# Mutating a minibinder against ribonuclease H

An arginine projects from a helix of the target, ribonuclease H from Prevotellaceae, offering a charged tip for pairing and a long stem for packing. Beside it lies a largely hydrophobic surface, which a 64-residue minibinder covers with two helices.

Target sequence: MSQLVNPPTYRNDTVLPLPPEVRCPSWAVDAACSGNPGPMEYQCIDLQTGEQVFHFGPVMGTNNIGEFLAIVHALALMEKQGIKDKVIYSDSYNAILWVNKKRCKTTLVRNAGTEQLHQVIARAEHWLRTHKITTPIIKWETKKWGEIPADFGRK

Starting binder: QDNEKFDSTEEIYEVFKRRFEAIEAKLDQAAANNGGVITDDAFVEFFEALFRLIAQYTRQLAKR

A model of the two together, with the target as the first chain:
């Protein structure tokens, strides 16, 4: 098998070669948050086309909440679109664990400013509990492969 | 979207409370139209709408 194939495009005209260990086809998700808590956003990038699949936020939250919600959003979108052959990459061990356990173990205080985010979390947990998840959710190996392509970098 | 103007934090709260309630009512109607079951199409639609509304609310509060 060839060591290198044509690398997929990362968002528009920016192309980064993917390590050969990265499974194809695949999506990558990531979150960013300024502070804890703070304005949190997340996105999903198709690793083969480089296109942004979705981007949401900012909302007052935490990085771990964003990482969790990004995975659930990608899973639900795959189900809606009938996608059965892709894997999801995340660089967040905690978020992957939370999704596997179907419970977001956030310590974010619940008050008037965070109530709606807690409602979104509860809906995401309910969706997980009502679905059999067969999509592989795989830890991105940052030390081996560099930053996950969905990372919030500079424009 | 970001060009909305509000006279007070209290107005922001009341307007967005009504908008959140409208999203909830649409979800309830979608479930009712499908035998009490929320489809994946409906879930994604309302999950995204809810998140977008939270983002708008957050931006309006940050302007204060």
């Amino acid at each position: 098998m060839s060591q290198l194939v044509n690398p997929p495009t990362y968002r528009n005209d920016t192309v980064l070669p993917l390590p050969p260990e990265v499974r194809c086809p695949s999506w990558a998700v990531d979150a960013a948050c300024s502070g804890n808590p703070g304005p949190m956003e997340y996105q999903c990038i198709d690793l083969q086309t480089g296109e942004q699949v979705f981007h949401f936020g900012p909302v007052m939250g935490t990085n771990n909440i964003g990482e969790f919600l990004a995975i659930v959003h990608a899973l639900a979108l795959m189900e809606k679109q009938g996608i059965k052959d892709k894997v999801i990459y995340s660089d967040s061990y905690n978020a992957i664990l939370w999704v596997n356990k179907k419970r977001c173990k956030t310590t974010l205080v619940r008050n008037a400013g965070t109530e709606q985010l807690h409602q979104v979390i509860a809906r995401a947990e309910h969706w997980l509990r009502t679905h059999k998840i067969t999509t592989p959710i795989i830890k991105w190996e940052t030390k081996k492969w560099g930053e996950i392509p969905a990372d919030f970098g500079r424009k | 979207q970001d060009n909305e103007k509000f006279d007070s934090t209290e107005e922001i709260y009341e307007v967005f409370k009504r908008r959140f309630e409208a999203i909830e009512a649409k979800l309830d109607q979608a479930a009712a139209n499908n035998g009490g079951v929320i489809t994946d199409d409906a879930f994604v639609e309302f999950f995204e709408a809810l998140f977008r509304l939270i983002a708008q609310y957050t931006r309006q509060l940050a302007k204060r």

Every structure and every gain, loss or tie here comes from computation, not measurement. Each design mutates the best binder so far, called the parent.

## Design 1: F20P

Phe20, in the binder's first helix, rests against target Gln116. Is F20P an improvement or a regression?

Prediction: A large regression. No reliable pose emerges. Proline lacks a backbone amide hydrogen and probably disrupts the helix. The parent stays.

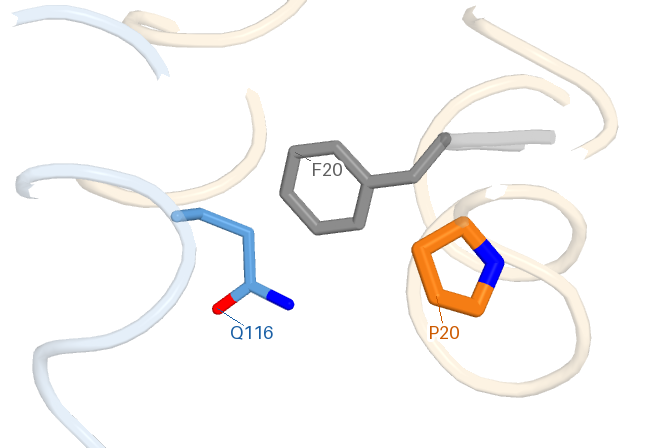
F20P overlaid on the parent's pose near target Gln116, with the old side chain gray, the new one orange and target residues blue. Throughout, dashed lines are the polar contacts of just the one model drawn; a bond that most other predictions lack is treated as absent in the text.

## Design 2: F51R

Phe51, in the binder's second helix, contacts target Met40, Tyr42, Phe56, Gly57, Val59, Leu69 and Val120. Does binding get worse or better with F51R?

Prediction: Much better, most likely. Arg51 only grazes target His55 and Phe56, but the binder shifts, bringing its Phe20 against target Val120 and its Glu24 against target Gln119 and Arg123. The rigid ring may have fitted poorly despite its contacts. F51R is carried forward.

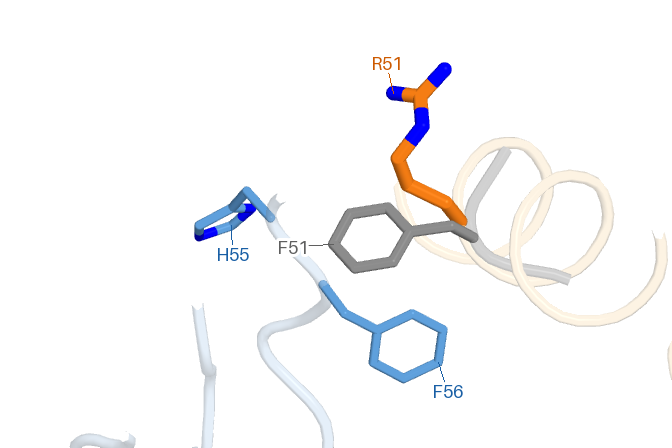
F51R near target His55 and Phe56, with the parent overlaid on the new pose.

## Design 3: D28Q/L50S

Binder Asp28 forms a salt bridge with target Arg123, and binder Leu50 touches target Phe56. With D28Q/L50S, is binding expected to drop?

Prediction: Yes, sharply. The binder cannot be placed with confidence. Losing the charge pair, the hydrophobic side chain or some helix stability could each contribute. Neither mutation is kept.

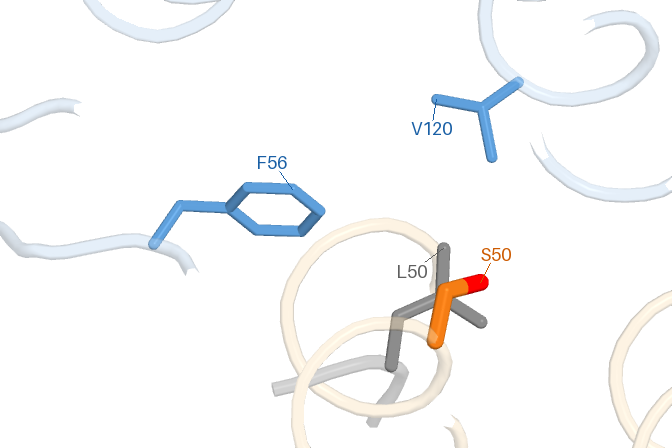
L50S beside target Phe56 and Val120.

## Design 4: L50M

Binder Leu50, against target Phe56, now changes alone. Does L50M give a stronger binder, a weaker binder or no change?

Prediction: A much weaker binder. Met50 meets target Gln116 and Val120 instead, while binder Phe20 leaves Val120 and binder Glu24 loses its salt bridge to target Arg123. The longer chain may crowd out the first helix. Leu50 stays.

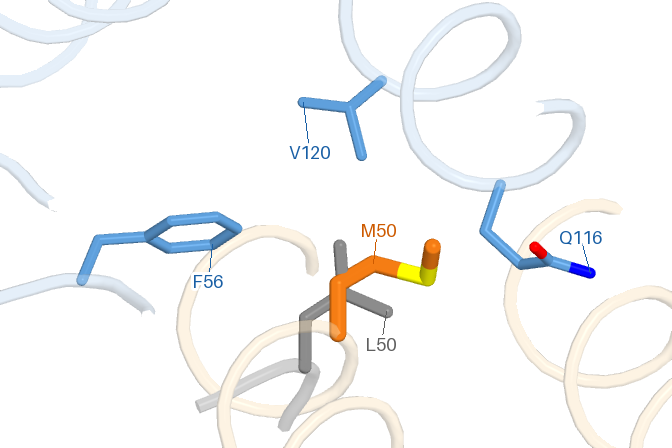
L50M among target Phe56, Gln116 and Val120.

## Design 5: L27Q

Leu27, in the binder's first helix, lies against target Arg123. Is L27Q an improvement or a regression?

Prediction: A large regression. Gln27 scarcely reaches the arginine, and binder Val37 and Ile38 lose target Thr130 and Trp127, respectively. Glutamine may offer too little hydrocarbon for the arginine's stem. The parent stays.

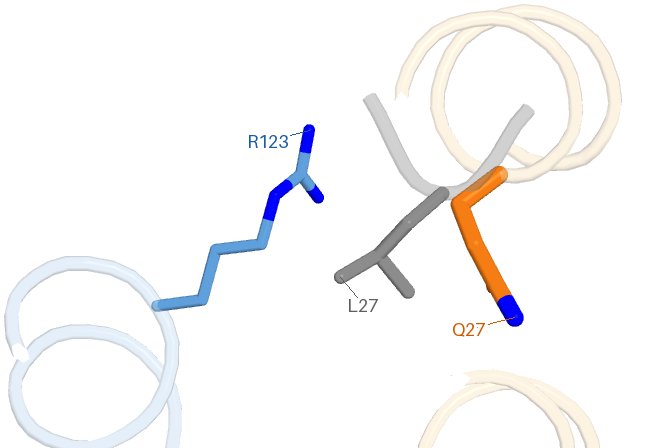
L27Q beside target Arg123.

## Design 6: F46Y/R51M

Binder Phe46 contacts target Val120 and Arg123, while binder Arg51 grazes target His55 and Phe56. Does F46Y/R51M make binding worse or better?

Prediction: Better, most likely. The pose shifts again. Tyr46 keeps the arginine contact, and Met51 settles against target Tyr42, Phe56, Val59 and Val120. Methionine plausibly suits this patch by being both hydrophobic and flexible, though this design cannot separate the mutations. Both are carried forward.

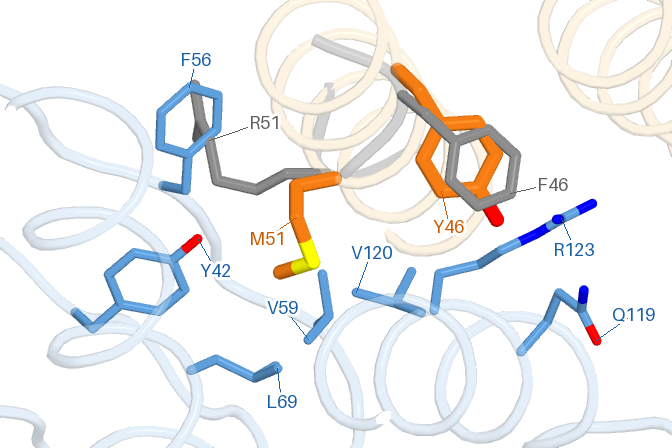
F46Y/R51M near target Tyr42, Phe56, Val59, Val120 and Arg123, with the parent overlaid on the new pose.

## Design 7: D40E/R59L

Binder Asp40 hydrogen-bonds to target Trp127 and His131 and touches target Glu79 and Lys80. Binder Arg59 brushes target Gly57 and Pro58. With D40E/R59L, is binding expected to drop?

Prediction: Yes, it drops. Glu40 loses both hydrogen bonds yet remains near the like-charged Glu79, while Leu59 rests on target Pro58. The lost bonds are a likely cause, although neither mutation is tested alone. The parent stays.

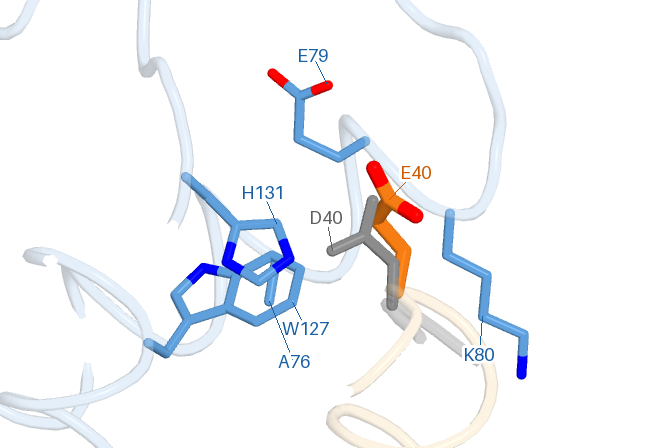
D40E among target Glu79, Lys80, Trp127 and His131.

## Design 8: D28E/Y46W

Binder Asp28 pairs with target Arg123, which binder Tyr46 also touches. Is D28E/Y46W stronger, weaker or unchanged in binding?

Prediction: About unchanged. Glu28 loses the salt bridge, while Trp46 adds contact with target Val120. The effects may cancel, or both may be small. Neither mutation is kept.

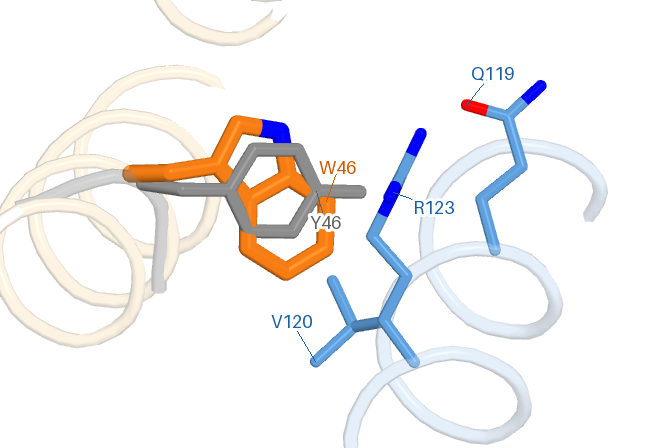
Y46W beside target Gln119, Val120 and Arg123.

## Design 9: L50A/Y57M

Binder Leu50 now sits against target Val120, and binder Tyr57 has no steady target contact. Is L50A/Y57M an improvement or a regression?

Prediction: An improvement. Ala50 only brushes Val120, as Met57 does target Gly113 and Gln116. However, binder Tyr13 gains target Ala112 and Gly113, and binder Phe20 gains target Gln119. Less bulk may let the first helix settle closer. Both mutations are carried forward.

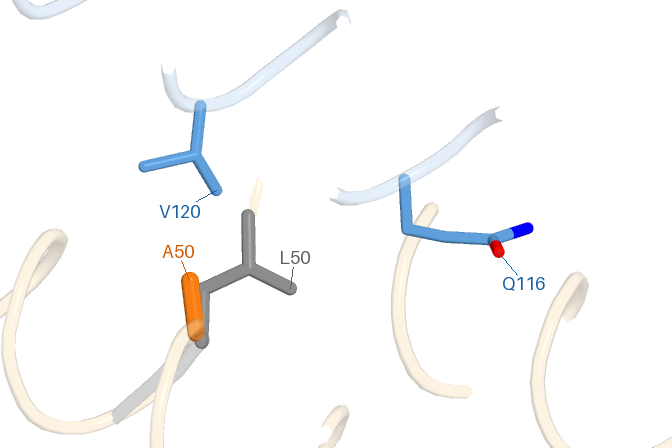
L50A beside target Gln116 and Val120.

## Design 10: Y13F/T58F

Binder Tyr13 touches target Ala112 and Gly113. Binder Thr58 contacts target Pro58, Val59 and Met60, hydrogen-bonding to the proline's backbone. Does Y13F/T58F make binding worse or better?

Prediction: Most likely neither. Phe13 keeps the same partners, and Phe58 trades the hydrogen bond for contact with target Pro39, perhaps an even exchange. The parent stays.

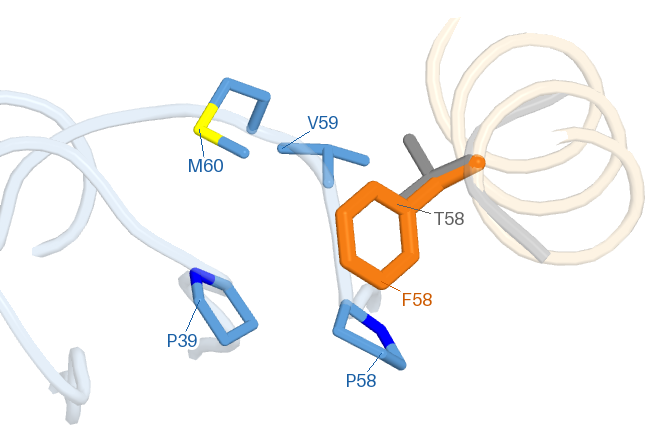
T58F among target Pro39, Pro58, Val59 and Met60.

## Design 11: Y13A/F20H

Binder Tyr13 meets target Ala112 and Gly113, and binder Phe20 meets target Gln116, Gln119 and Val120. With Y13A/F20H, is binding expected to drop?

Prediction: No, it stays about level. Ala13 has no steady contact, while His20 touches Gln116 and hydrogen-bonds to Gln119. The tyrosine seems dispensable, and histidine, unlike proline, presumably preserves the helix. Neither mutation is kept.

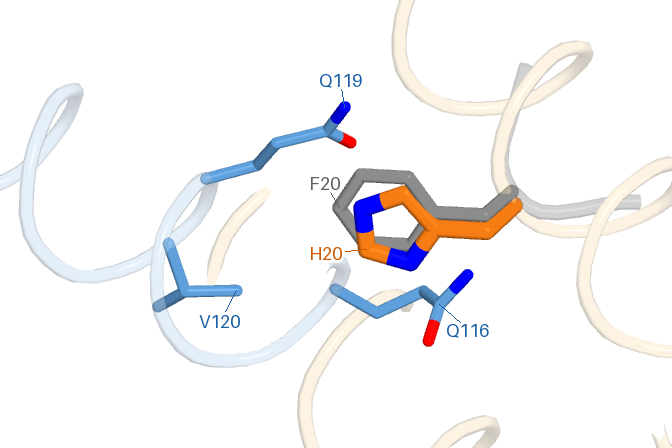
F20H beside target Gln116, Gln119 and Val120.

## Design 12: Y13L/L27R

Binder Tyr13 covers target Ala112 and Gly113, and binder Leu27 leans on target Arg123. Does Y13L/L27R give a stronger binder, a weaker binder or no change?

Prediction: No real change. Leu13 retains only Ala112, and Arg27 lies against Arg123 despite their like charges. Its long stem may supply packing that glutamine does not. The parent stays.

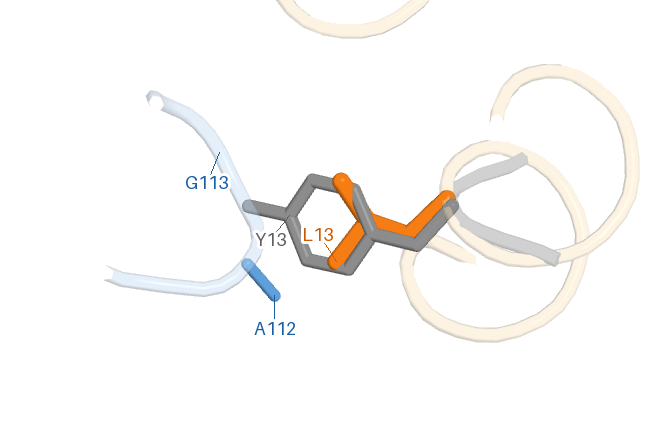
Y13L beside target Ala112 and Gly113.

## Design 13: A55I

Binder Ala55 faces Gly57 and Pro58 in a target loop. Is A55I an improvement or a regression?

Prediction: Neither; it performs on par. Ile55 adds target Phe56, but binder Met51 loses target Val59 and binder Thr58 loses its hydrogen bond, possibly offsetting the gain. Ala55 stays.

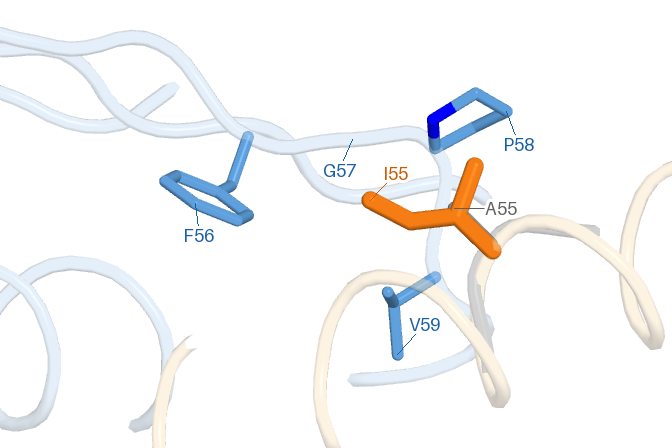
A55I along target Phe56, Gly57, Pro58 and Val59.

## Design 14: V44I/T58F

Binder Val44 contacts target Ala76, Leu77 and Lys80, while binder Thr58 lies along target Pro58, Val59 and Met60. Does V44I/T58F make binding worse or better?

Prediction: Most likely neither. Ile44 keeps the same neighbours, suggesting room for an extra carbon, and Phe58 again exchanges a hydrogen bond for contact with target Pro39. The parent stays.

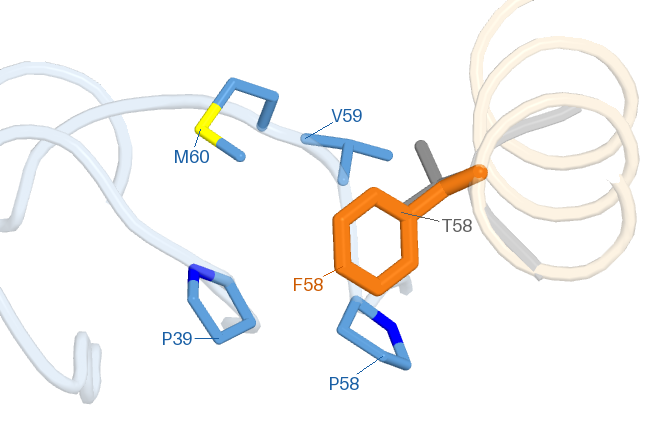
T58F near target Pro39, Pro58, Val59 and Met60.

## Design 15: E48Q/R59K

Binder Glu48 touches target Phe56 and hydrogen-bonds to target His73. Binder Arg59 rests on target Pro58. With E48Q/R59K, is binding expected to drop?

Prediction: No, it holds about level. Gln48 keeps only Phe56, which binder Arg52 now also reaches, and Lys59 has no steady partner. The lost contacts appear to matter little. Neither mutation is kept.

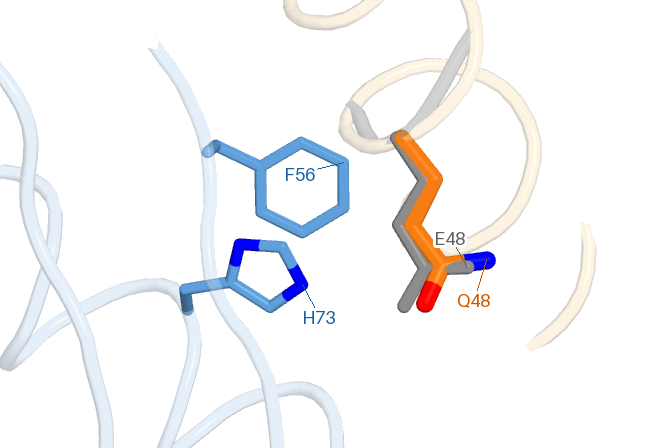
E48Q beside target Phe56 and His73.

## Design 16: Y46F

Binder Tyr46 lies against target Arg123. Is Y46F stronger, weaker or unchanged in binding?

Prediction: About unchanged. Phe46 keeps that contact, so the hydroxyl seems unnecessary. This suggests that R51M drives the gain in design 6, although the background differs. The parent stays.

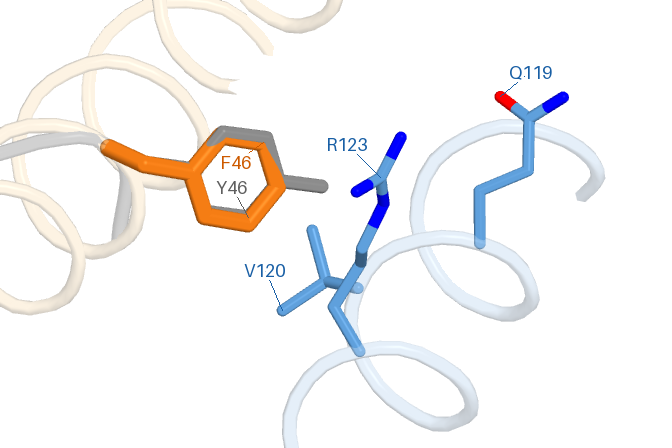
Y46F beside target Gln119, Val120 and Arg123.

## What the predictions favor

The best overall is design 9, which carries F46Y/L50A/F51M/Y57M relative to the start. It is predicted to bind far better, with a confidently modelled interface.

Final binder: QDNEKFDSTEEIYEVFKRRFEAIEAKLDQAAANNGGVITDDAFVEYFEAAMRLIAQMTRQLAKR

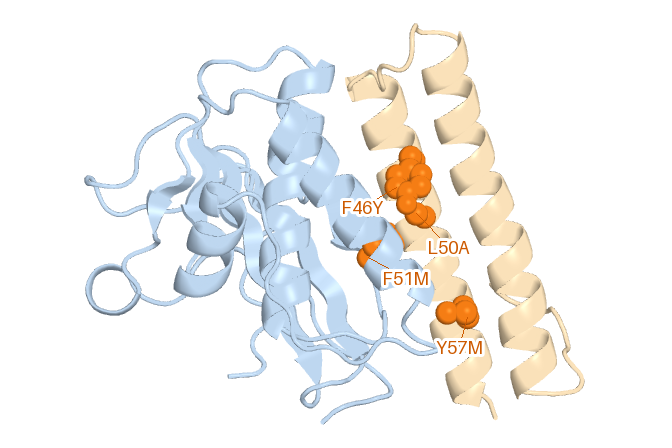
The final complex, with the target pale blue, the binder pale orange and side chains that differ from the start as orange spheres.

The binder's second helix carries most of the modelled interface. Its hydrophobic Phe43, Val44 and Phe47 cover the target helices around Val72, Ala76 and Val120, though the two rings are never varied. The predictions favor flexible methionine at binder position 51, facing target Phe56, Val59 and Leu69, and reduced bulk at positions 50 and 57 together. Aspartate at 40 appears the right length to hydrogen-bond to target Trp127 and His131.

Around target Arg123, the favored binder places an aromatic ring at 46, a side chain with ample hydrocarbon at 27 and acids at 24 and 28, although the salt bridge from 28 may be expendable. Binder positions 13, 55 and 58 tolerate the substitutions tried.

The predictions argue against proline at 20, glutamine at 27, methionine at 50 and phenylalanine at 51, and against the pairs D28Q/L50S and D40E/R59L.